# Antibody Fv design against a RidA family protein

Target, a RidA family protein from Chloroflexota: MEERIISRRNPPGSDSPYSRAVVYGGLVFVSGQVSLDPDTGAFRPGAFAEEAERSLRNLRAALEDAGSSMEKVLKTTVFLADMRDFPTFNEIYRRHFPKDRPARSCIAAKELPFGAKVEIEAVAAV

Starting Fv, with heavy (HC) and light (LC) chains each numbered sequentially: VH: QVQLQQSGPELEKPGASVKISCKASGYTFTDHSMNWVKQSHGKSLEWIGLIDPDFGFASYNQKFRGKATLTVDKSSSTAYMDLLSLTSEDSAVYFCARPDDKSLAAAYWGSGTPVTVSS VL: DIELTQSPAIMSASPGEKVTMTCSASSSVFAMHWYQQKSGTSPKRWIYDTSKLASGVPGRFSGSGSGNSYSLTISSVEAEDDATYYCQQTDDLPYTFGSGTKVEIK

Here is the predicted structure of the unmutated complex.
Amino acid sequence: MEERIISRRNPPGSDSPYSRAVVYGGLVFVSGQVSLDPDTGAFRPGAFAEEAERSLRNLRAALEDAGSSMEKVLKTTVFLADMRDFPTFNEIYRRHFPKDRPARSCIAAKELPFGAKVEIEAVAAV
Amino acid sequence: QVQLQQSGPELEKPGASVKISCKASGYTFTDHSMNWVKQSHGKSLEWIGLIDPDFGFASYNQKFRGKATLTVDKSSSTAYMDLLSLTSEDSAVYFCARPDDKSLAAAYWGSGTPVTVSS
Amino acid sequence: DIELTQSPAIMSASPGEKVTMTCSASSSVFAMHWYQQKSGTSPKRWIYDTSKLASGVPGRFSGSGSGNSYSLTISSVEAEDDATYYCQQTDDLPYTFGSGTKVEIK
Repeated sequence: MEERIISRRNPPGSDSPYSRAVVYGGLVFVSGQVSLDPDTGAFRPGAFAEEAERSLRNLRAALEDAGSSMEKVLKTTVFLADMRDFPTFNEIYRRHFPKDRPARSCIAAKELPFGAKVEIEAVAAV
Repeated sequence: QVQLQQSGPELEKPGASVKISCKASGYTFTDHSMNWVKQSHGKSLEWIGLIDPDFGFASYNQKFRGKATLTVDKSSSTAYMDLLSLTSEDSAVYFCARPDDKSLAAAYWGSGTPVTVSS
Repeated sequence: DIELTQSPAIMSASPGEKVTMTCSASSSVFAMHWYQQKSGTSPKRWIYDTSKLASGVPGRFSGSGSGNSYSLTISSVEAEDDATYYCQQTDDLPYTFGSGTKVEIK
């Protein structure tokens, strides 16, 4: 019987009640990424484009720490604070998935943690 | 070599509608959102909205909801703006503009389409 | 909406003078962009992300600022700098522009 494998990048000062990523059965399930500073774990508020870029880079880092990559992503789920940012998000997102694009859901949420403008989670192959 | 080629000047009567075009070349049309900007004579620039050229999803400045409608035709790499129920306050030059990969600040601008609404 | 107030509205300068114009935001923003527009032409991206010069912009131009207050400086104006300069924020929708600073070179 294959055991659950937890792969996480340990953010400084974080005792989160959830795993950054979980690896099981050849799949990686990555927790939602927001615009956290990768070195300090502090939330870095910014203009929408800056938060989107940082959240996607944090997603990349989480995938790589789990033995995966952005190119292996199968599904993303995107939460926006404001659906009016959808065209700008798509422009930024395309640069991170230039080839085989994953399946995607994108919705507007009432609120996101830290007042974030975007949060993105993923399921990928290992 | 990015070019945004806008349709020519328009002279219209109050109450009419006009459709302005912005034909894009020199890049993959679906890679960048298209912004529209109004400049009234002797006044500053006003952002009207932007449209995602792949999905056709438009986001508007609330001031222009009901006044402007943004659309795209992917097959001709052309963005359009319809202005409805024209008044003299709609007399302006209208620009299309898009960012590059460095910033949301618009790197490329069309030459502008003057719209004049006679009284 | 984030309102951008530019000052001064109009200024005159002689060639070689240093000029500074300001853009004040009604709410804190993370960056400010600047456009140059000459009469009868389209705006041109001049400075983006507060301090980065667009391609082809002379080194005598600089941008600075943070929060609610941003500025564009020309260290030594030249005749070709005669134009109107607009600031813009793209932090929040709707994107907004300042009312412009017209620079007249004598």

All structures and binding outcomes here were computed, and none was measured.

## Step 1: HC L50N/S59Q

When the binder took on HC L50N/S59Q, its predicted engagement with the target was severely impaired. In the starting design, HC L50 lay against target P87, while HC S59 touched target R84 and hydrogen-bonded to its backbone. The variant could not be placed reliably, and neither replacement could be blamed alone. The starting design remained the parent.

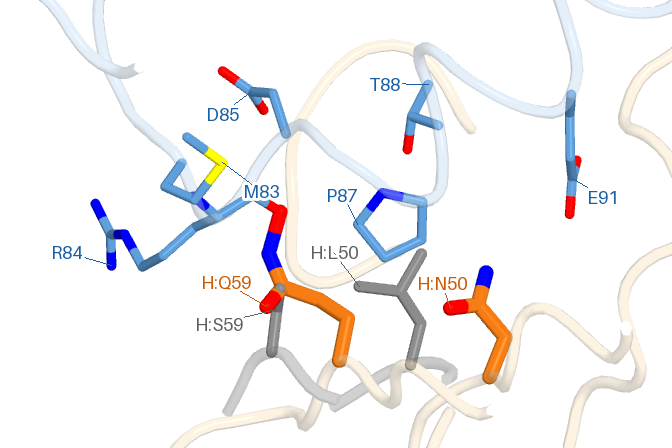
HC L50N/S59Q near target R84 and P87, with old side chains gray, new ones orange and target residues blue. Each close-up shows one of several predicted models, with close polar atoms joined by dashes; some don't hold up in repeat predictions, and the text doesn't count them.

## Step 2: LC F30L/L93Y

Binding was modelled for LC F30L/L93Y, and the result was a loss relative to the parent. LC F30 had covered target P45 and G46, whereas leucine met target E50. LC Y93 kept its predecessor's contact with target R84, reached D85 and T88, and added hydrogen bonds. These gains may have been offset elsewhere, since HC S33 lost its hydrogen bond to the target P87 backbone.

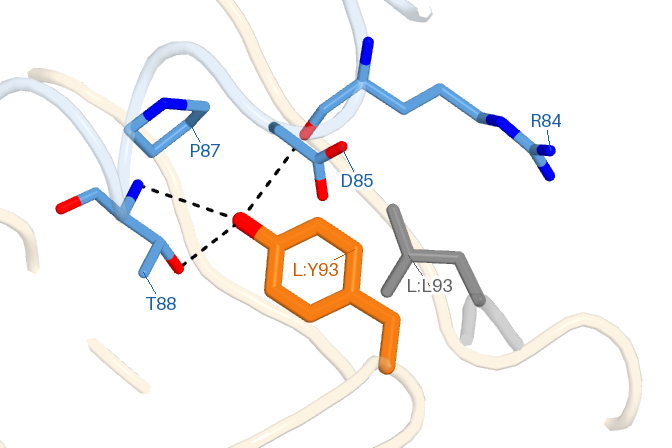
LC L93Y beside target R84, D85 and T88.

## Step 3: HC S33F

HC S33F, applied to the parent, yielded a far looser predicted binder. The serine had hydrogen-bonded to the backbone of target P87 and, through its own backbone, to target E91. No dependable bound structure emerged with phenylalanine, whose ring cannot replace a hydroxyl and was probably too bulky here.

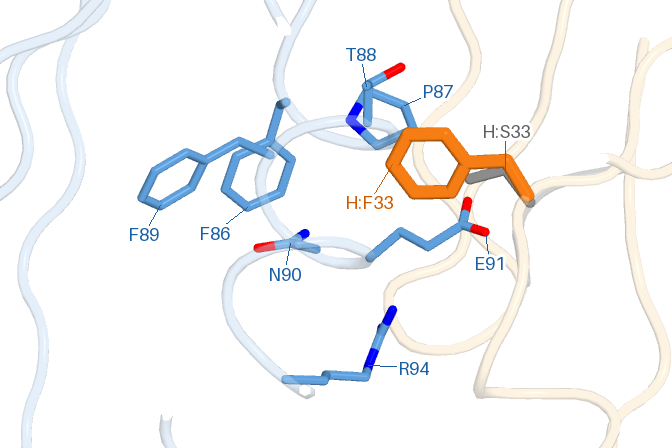
HC S33F laid onto the parent's pose, near target P87, N90 and E91.

## Step 4: HC D31Y/F57I

Under HC D31Y/F57I, predicted affinity went down. HC D31 had only grazed target E91 and R94, and tyrosine instead leaned on target R101. HC F57 had spanned target M83, F86 and P87, but isoleucine reached only F86. Poorer coverage of this hydrophobic patch was a plausible cause, though not an isolated one.

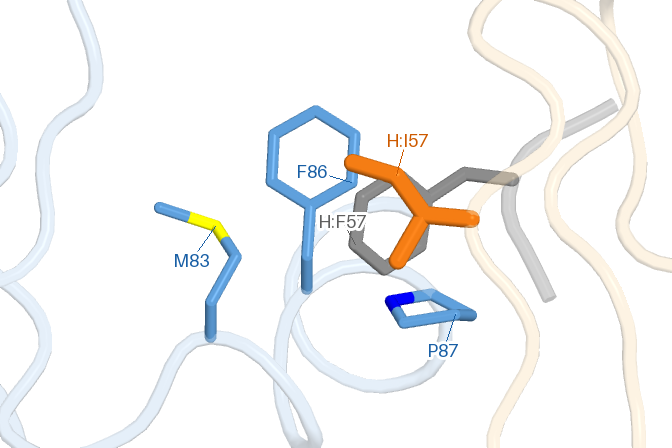
HC F57I with target M83, F86 and P87.

## Step 5: HC S33N/D54E

Computationally, the binder carrying HC S33N/D54E bound favorably compared with the parent. HC N33 kept the serine's hydrogen bonds, added a side-chain bond to target E91 and fitted against target P87 and E91. The longer HC E54 retained the salt bridge to target R94 and also reached target R101. Extra reach with similar polarity may have helped at either position. Both replacements were carried forward.

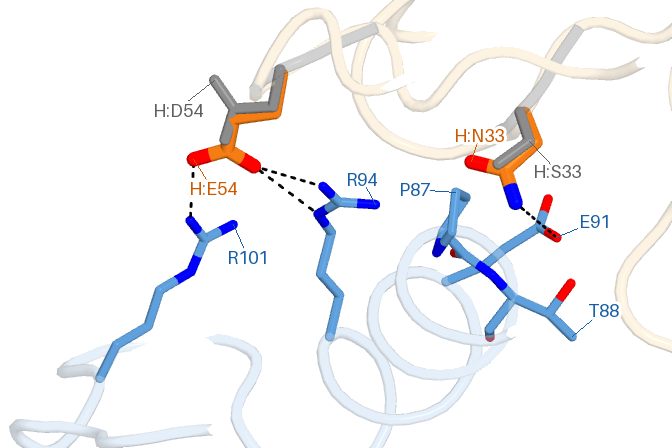
HC S33N/D54E among target P87, E91, R94 and R101.

## Step 6: HC L50R and LC D91S/P94V

With HC L50R and LC D91S/P94V, engagement was predicted to be impaired. HC R50 stayed against target P87 and gained a hydrogen bond to the target R84 backbone. However, LC S91 loosened the contact that aspartate had made with target A47, and LC V94 lost the proline's faint touch on target R84. The new bond may not have repaid those losses or the cost of accommodating a long, charged side chain.

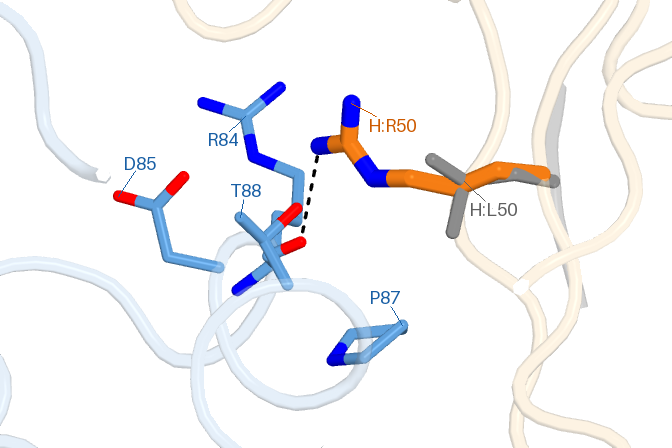
HC L50R near target R84, D85 and P87.

## Step 7: HC H32T/F57V

For HC H32T/F57V, computed binding fell short of the parent's. HC T32 lost the histidine's hydrogen bond to target E91, and HC V57 kept target F86 but gave up P87. The salt bridge from HC D101 to target R95 also disappeared. As in step 4, a branched aliphatic residue seemed a poor substitute for the HC F57 ring, although a second replacement again confounded the result.

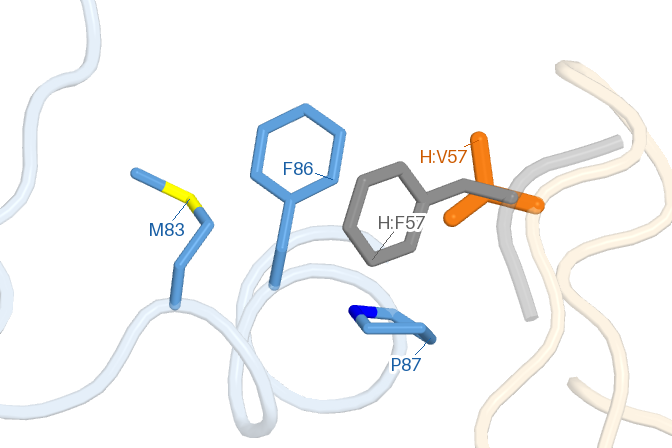
HC F57V beside target M83, F86 and P87.

## Step 8: HC D52N

Applying HC D52N gave a binder predicted to be far looser. HC D52 had rested on target P87, hydrogen-bonded to N90 and formed a salt bridge with R94. The variant found no convincing binding orientation. Because asparagine is nearly the same size but neutral, the result pointed to the charge pairing with target R94 as an anchor.

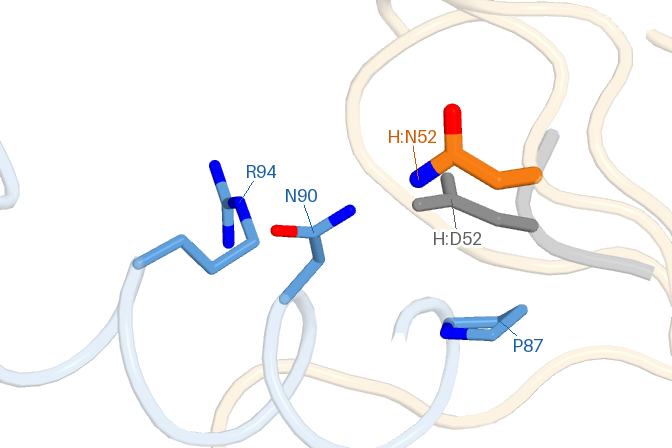
HC D52N with target P87, N90 and R94.

## Step 9: HC H32R and LC F30V

Under HC H32R and LC F30V, modelled affinity dropped. HC R32 merely brushed target E91, where histidine had made a hydrogen bond, so an opposite charge did not guarantee a salt bridge. LC V30 skimmed target G46, A47 and E50 in place of the ring's firmer contact with P45 and G46. HC D101 also lost its hold on target R95. Either replacement could have been responsible.

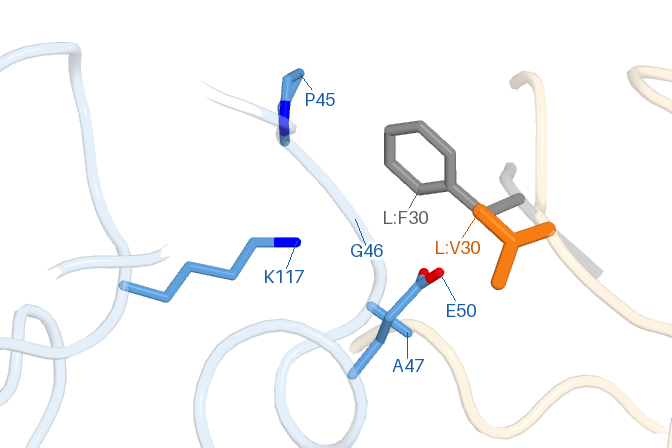
LC F30V near target P45, G46, A47 and E50.

## Step 10: HC D52L

Computationally, the HC D52L variant bound far less favorably than the parent. Leucine could supply neither the hydrogen bond to target N90 nor the salt bridge to target R94, and the complex could not be modelled with confidence. Together with step 8, this suggested that the site needed the carboxylate itself.

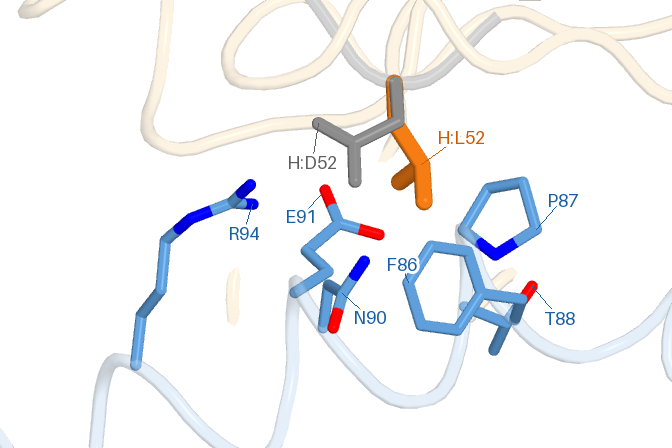
HC D52L laid onto the parent's pose, near target P87, N90 and R94.

## Step 11: LC D91G

When the binder took on LC D91G, its predicted engagement was enhanced. The aspartate had sat against target A47, whereas glycine made backbone-to-backbone hydrogen bonds with target F48 and A49. Removing the side chain probably let the loop approach the start of that target helix. Elsewhere, HC D31 gained a salt bridge to target R101 and HC F57 regained target M83, while HC E54 lost its bridge to target R94. This variant became the parent.

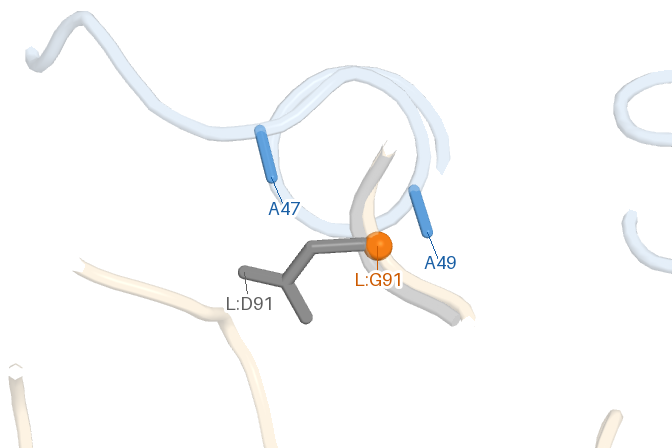
LC D91G beside target A47 and A49, with the old binder laid onto the new pose.

## Step 12: LC F30V/T90M/G91Y

Modelled binding of LC F30V/T90M/G91Y showed a large loss relative to the parent. LC F30 by now lay on target A49, E50 and E53, but valine met only G46. LC M90 traded a marginal contact with target A49 for one with A47. LC Y91 touched target G46 and A47 and bonded through its backbone to K117, but lost the bonds to F48 and A49. This fitted a need for minimal bulk at LC 91 without proving it.

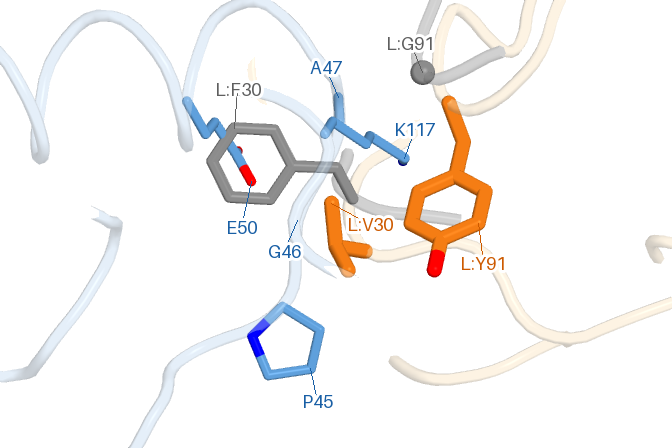
LC F30V/G91Y near target G46, A47 and K117, with the old binder laid onto the new pose.

## Step 13: HC L50R and LC F30G/D92R

HC L50R and LC F30G/D92R together yielded a much looser predicted binder. In the parent, HC L50 touched target P87, and LC F30 covered target A49, E50 and E53. LC D92 contacted target A47, hydrogen-bonded to the F48 backbone and paired with K117. The variant's placement was too uncertain to read, but removing the ring and setting a positive charge near target K117 were both likely liabilities.

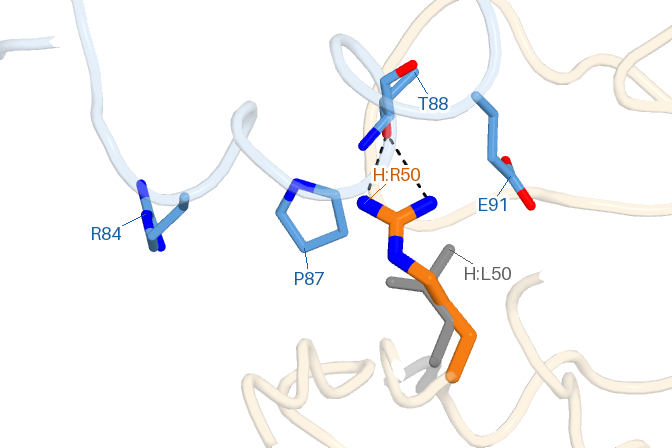
HC L50R with target R84, P87, T88 and E91.

## Step 14: HC S103D/L104W and LC F30W

Under HC S103D/L104W and LC F30W, predicted affinity fell sharply. HC D103 lost the serine's slight contact with target R95. HC W104 added target A49 and T88 to the leucine's E91 and I92, while LC W30 shifted from target A49, E50 and E53 to P45, G46 and A47. LC G91 lost its bond to target F48, suggesting that the larger rings had disturbed the close backbone fit.

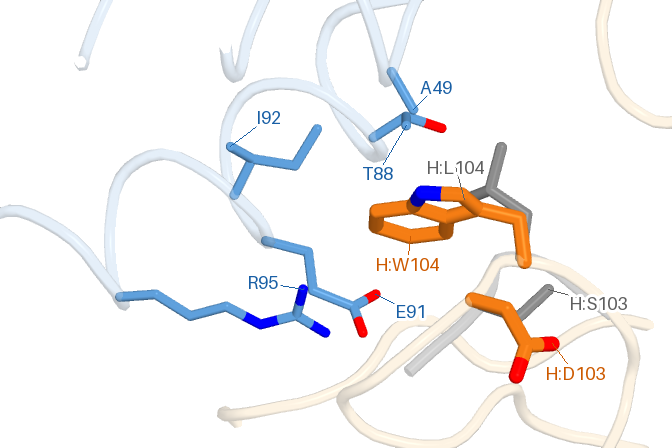
HC S103D/L104W near target T88, E91, I92 and R95, with the old binder laid onto the new pose.

## Step 15: HC L50V/A105G and LC L93I

Computationally, the binder carrying HC L50V/A105G and LC L93I bound more favorably than the parent. HC V50 still met target P87, LC I93 still met target R84, and HC 105 had no lasting target contact before or after. Nothing at these sites explained the gain, although HC D31 and N33 acquired hydrogen bonds to target R94, perhaps through a small loop adjustment. All three replacements were carried forward.

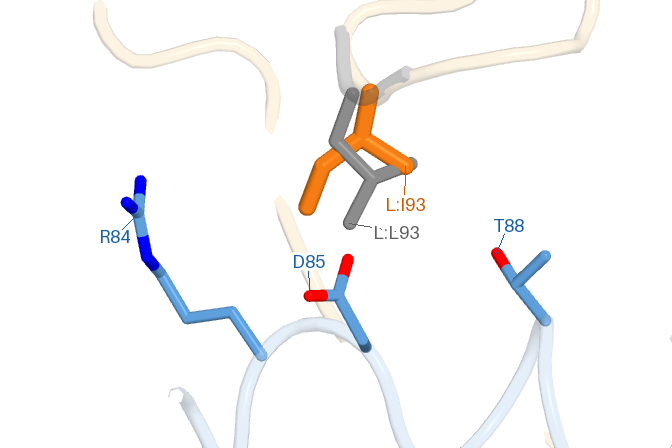
LC L93I beside target R84, D85 and T88.

## Step 16: HC K102S and LC I93S

With HC K102S and LC I93S, expected engagement was greatly impaired. HC 102 only grazed target R95 as either lysine or serine, whereas LC S93 lost the isoleucine's contact with target R84. That lost packing seemed the likelier cause, though an indirect effect of HC K102S could not be excluded. The parent was kept.

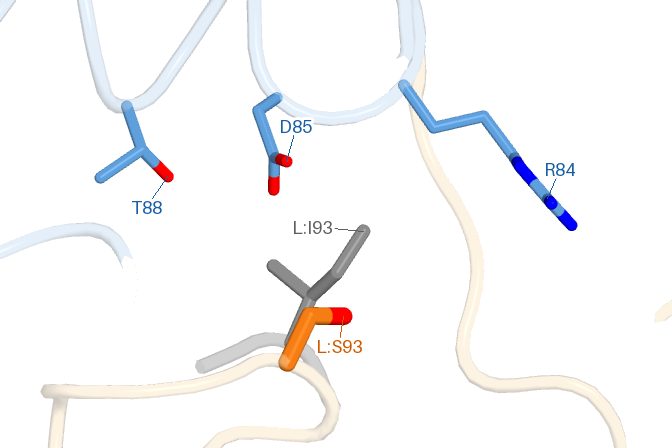
LC I93S near target R84, D85 and T88.

## Final design

The best design came from step 15 and carried HC S33N/L50V/D54E/A105G and LC D91G/L93I. It was predicted to bind far better than the start, with a confidently modelled interface.

Final sequence: VH: QVQLQQSGPELEKPGASVKISCKASGYTFTDHNMNWVKQSHGKSLEWIGVIDPEFGFASYNQKFRGKATLTVDKSSSTAYMDLLSLTSEDSAVYFCARPDDKSLGAAYWGSGTPVTVSS VL: DIELTQSPAIMSASPGEKVTMTCSASSSVFAMHWYQQKSGTSPKRWIYDTSKLASGVPGRFSGSGSGNSYSLTISSVEAEDDATYYCQQTGDIPYTFGSGTKVEIK

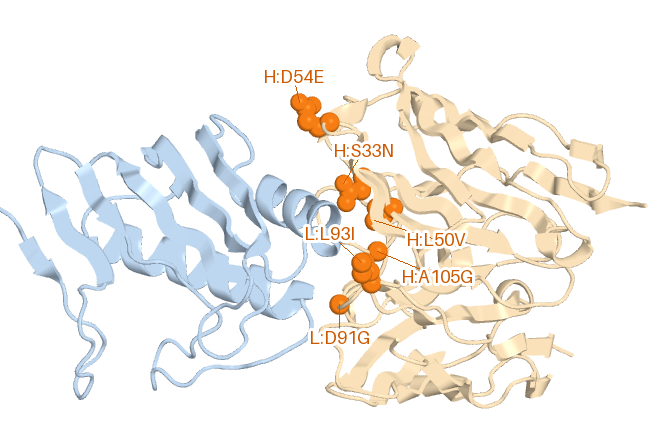
The final complex, with the target pale blue, the binder pale orange and side chains that differ from the start as orange spheres.

## What the predictions favored

The predictions favored polar HC side chains along the target helix bearing P87, N90, E91 and R94. The clearest need was aspartate at HC 52, bonded to target N90 and R94. HC 33 suited a compact hydrogen-bonding residue, serine or asparagine, and HC 32 appeared to suit histidine against target E91.

Nonpolar packing surrounded this center: HC F55 on target F86, HC F57 across target M83, F86 and P87, leucine or valine at HC 50 on target P87, and HC L104 on target E91 and I92. Glycine at LC 91, the only replacement to improve predicted binding alone, allowed backbone bonds to target F48 and A49. Phenylalanine at LC 30, aspartate at LC 92 and leucine or isoleucine at LC 93 also appeared preferred.

The predictions argued most directly against neutralizing HC D52 or placing a bulky ring at HC 33. On the weaker evidence of combined replacements, they also disfavored shrinking HC F57, polar or charged residues at HC 50, tryptophan at HC 104 or LC 30, bulk at LC 91, a positive charge at LC 92 and serine at LC 93.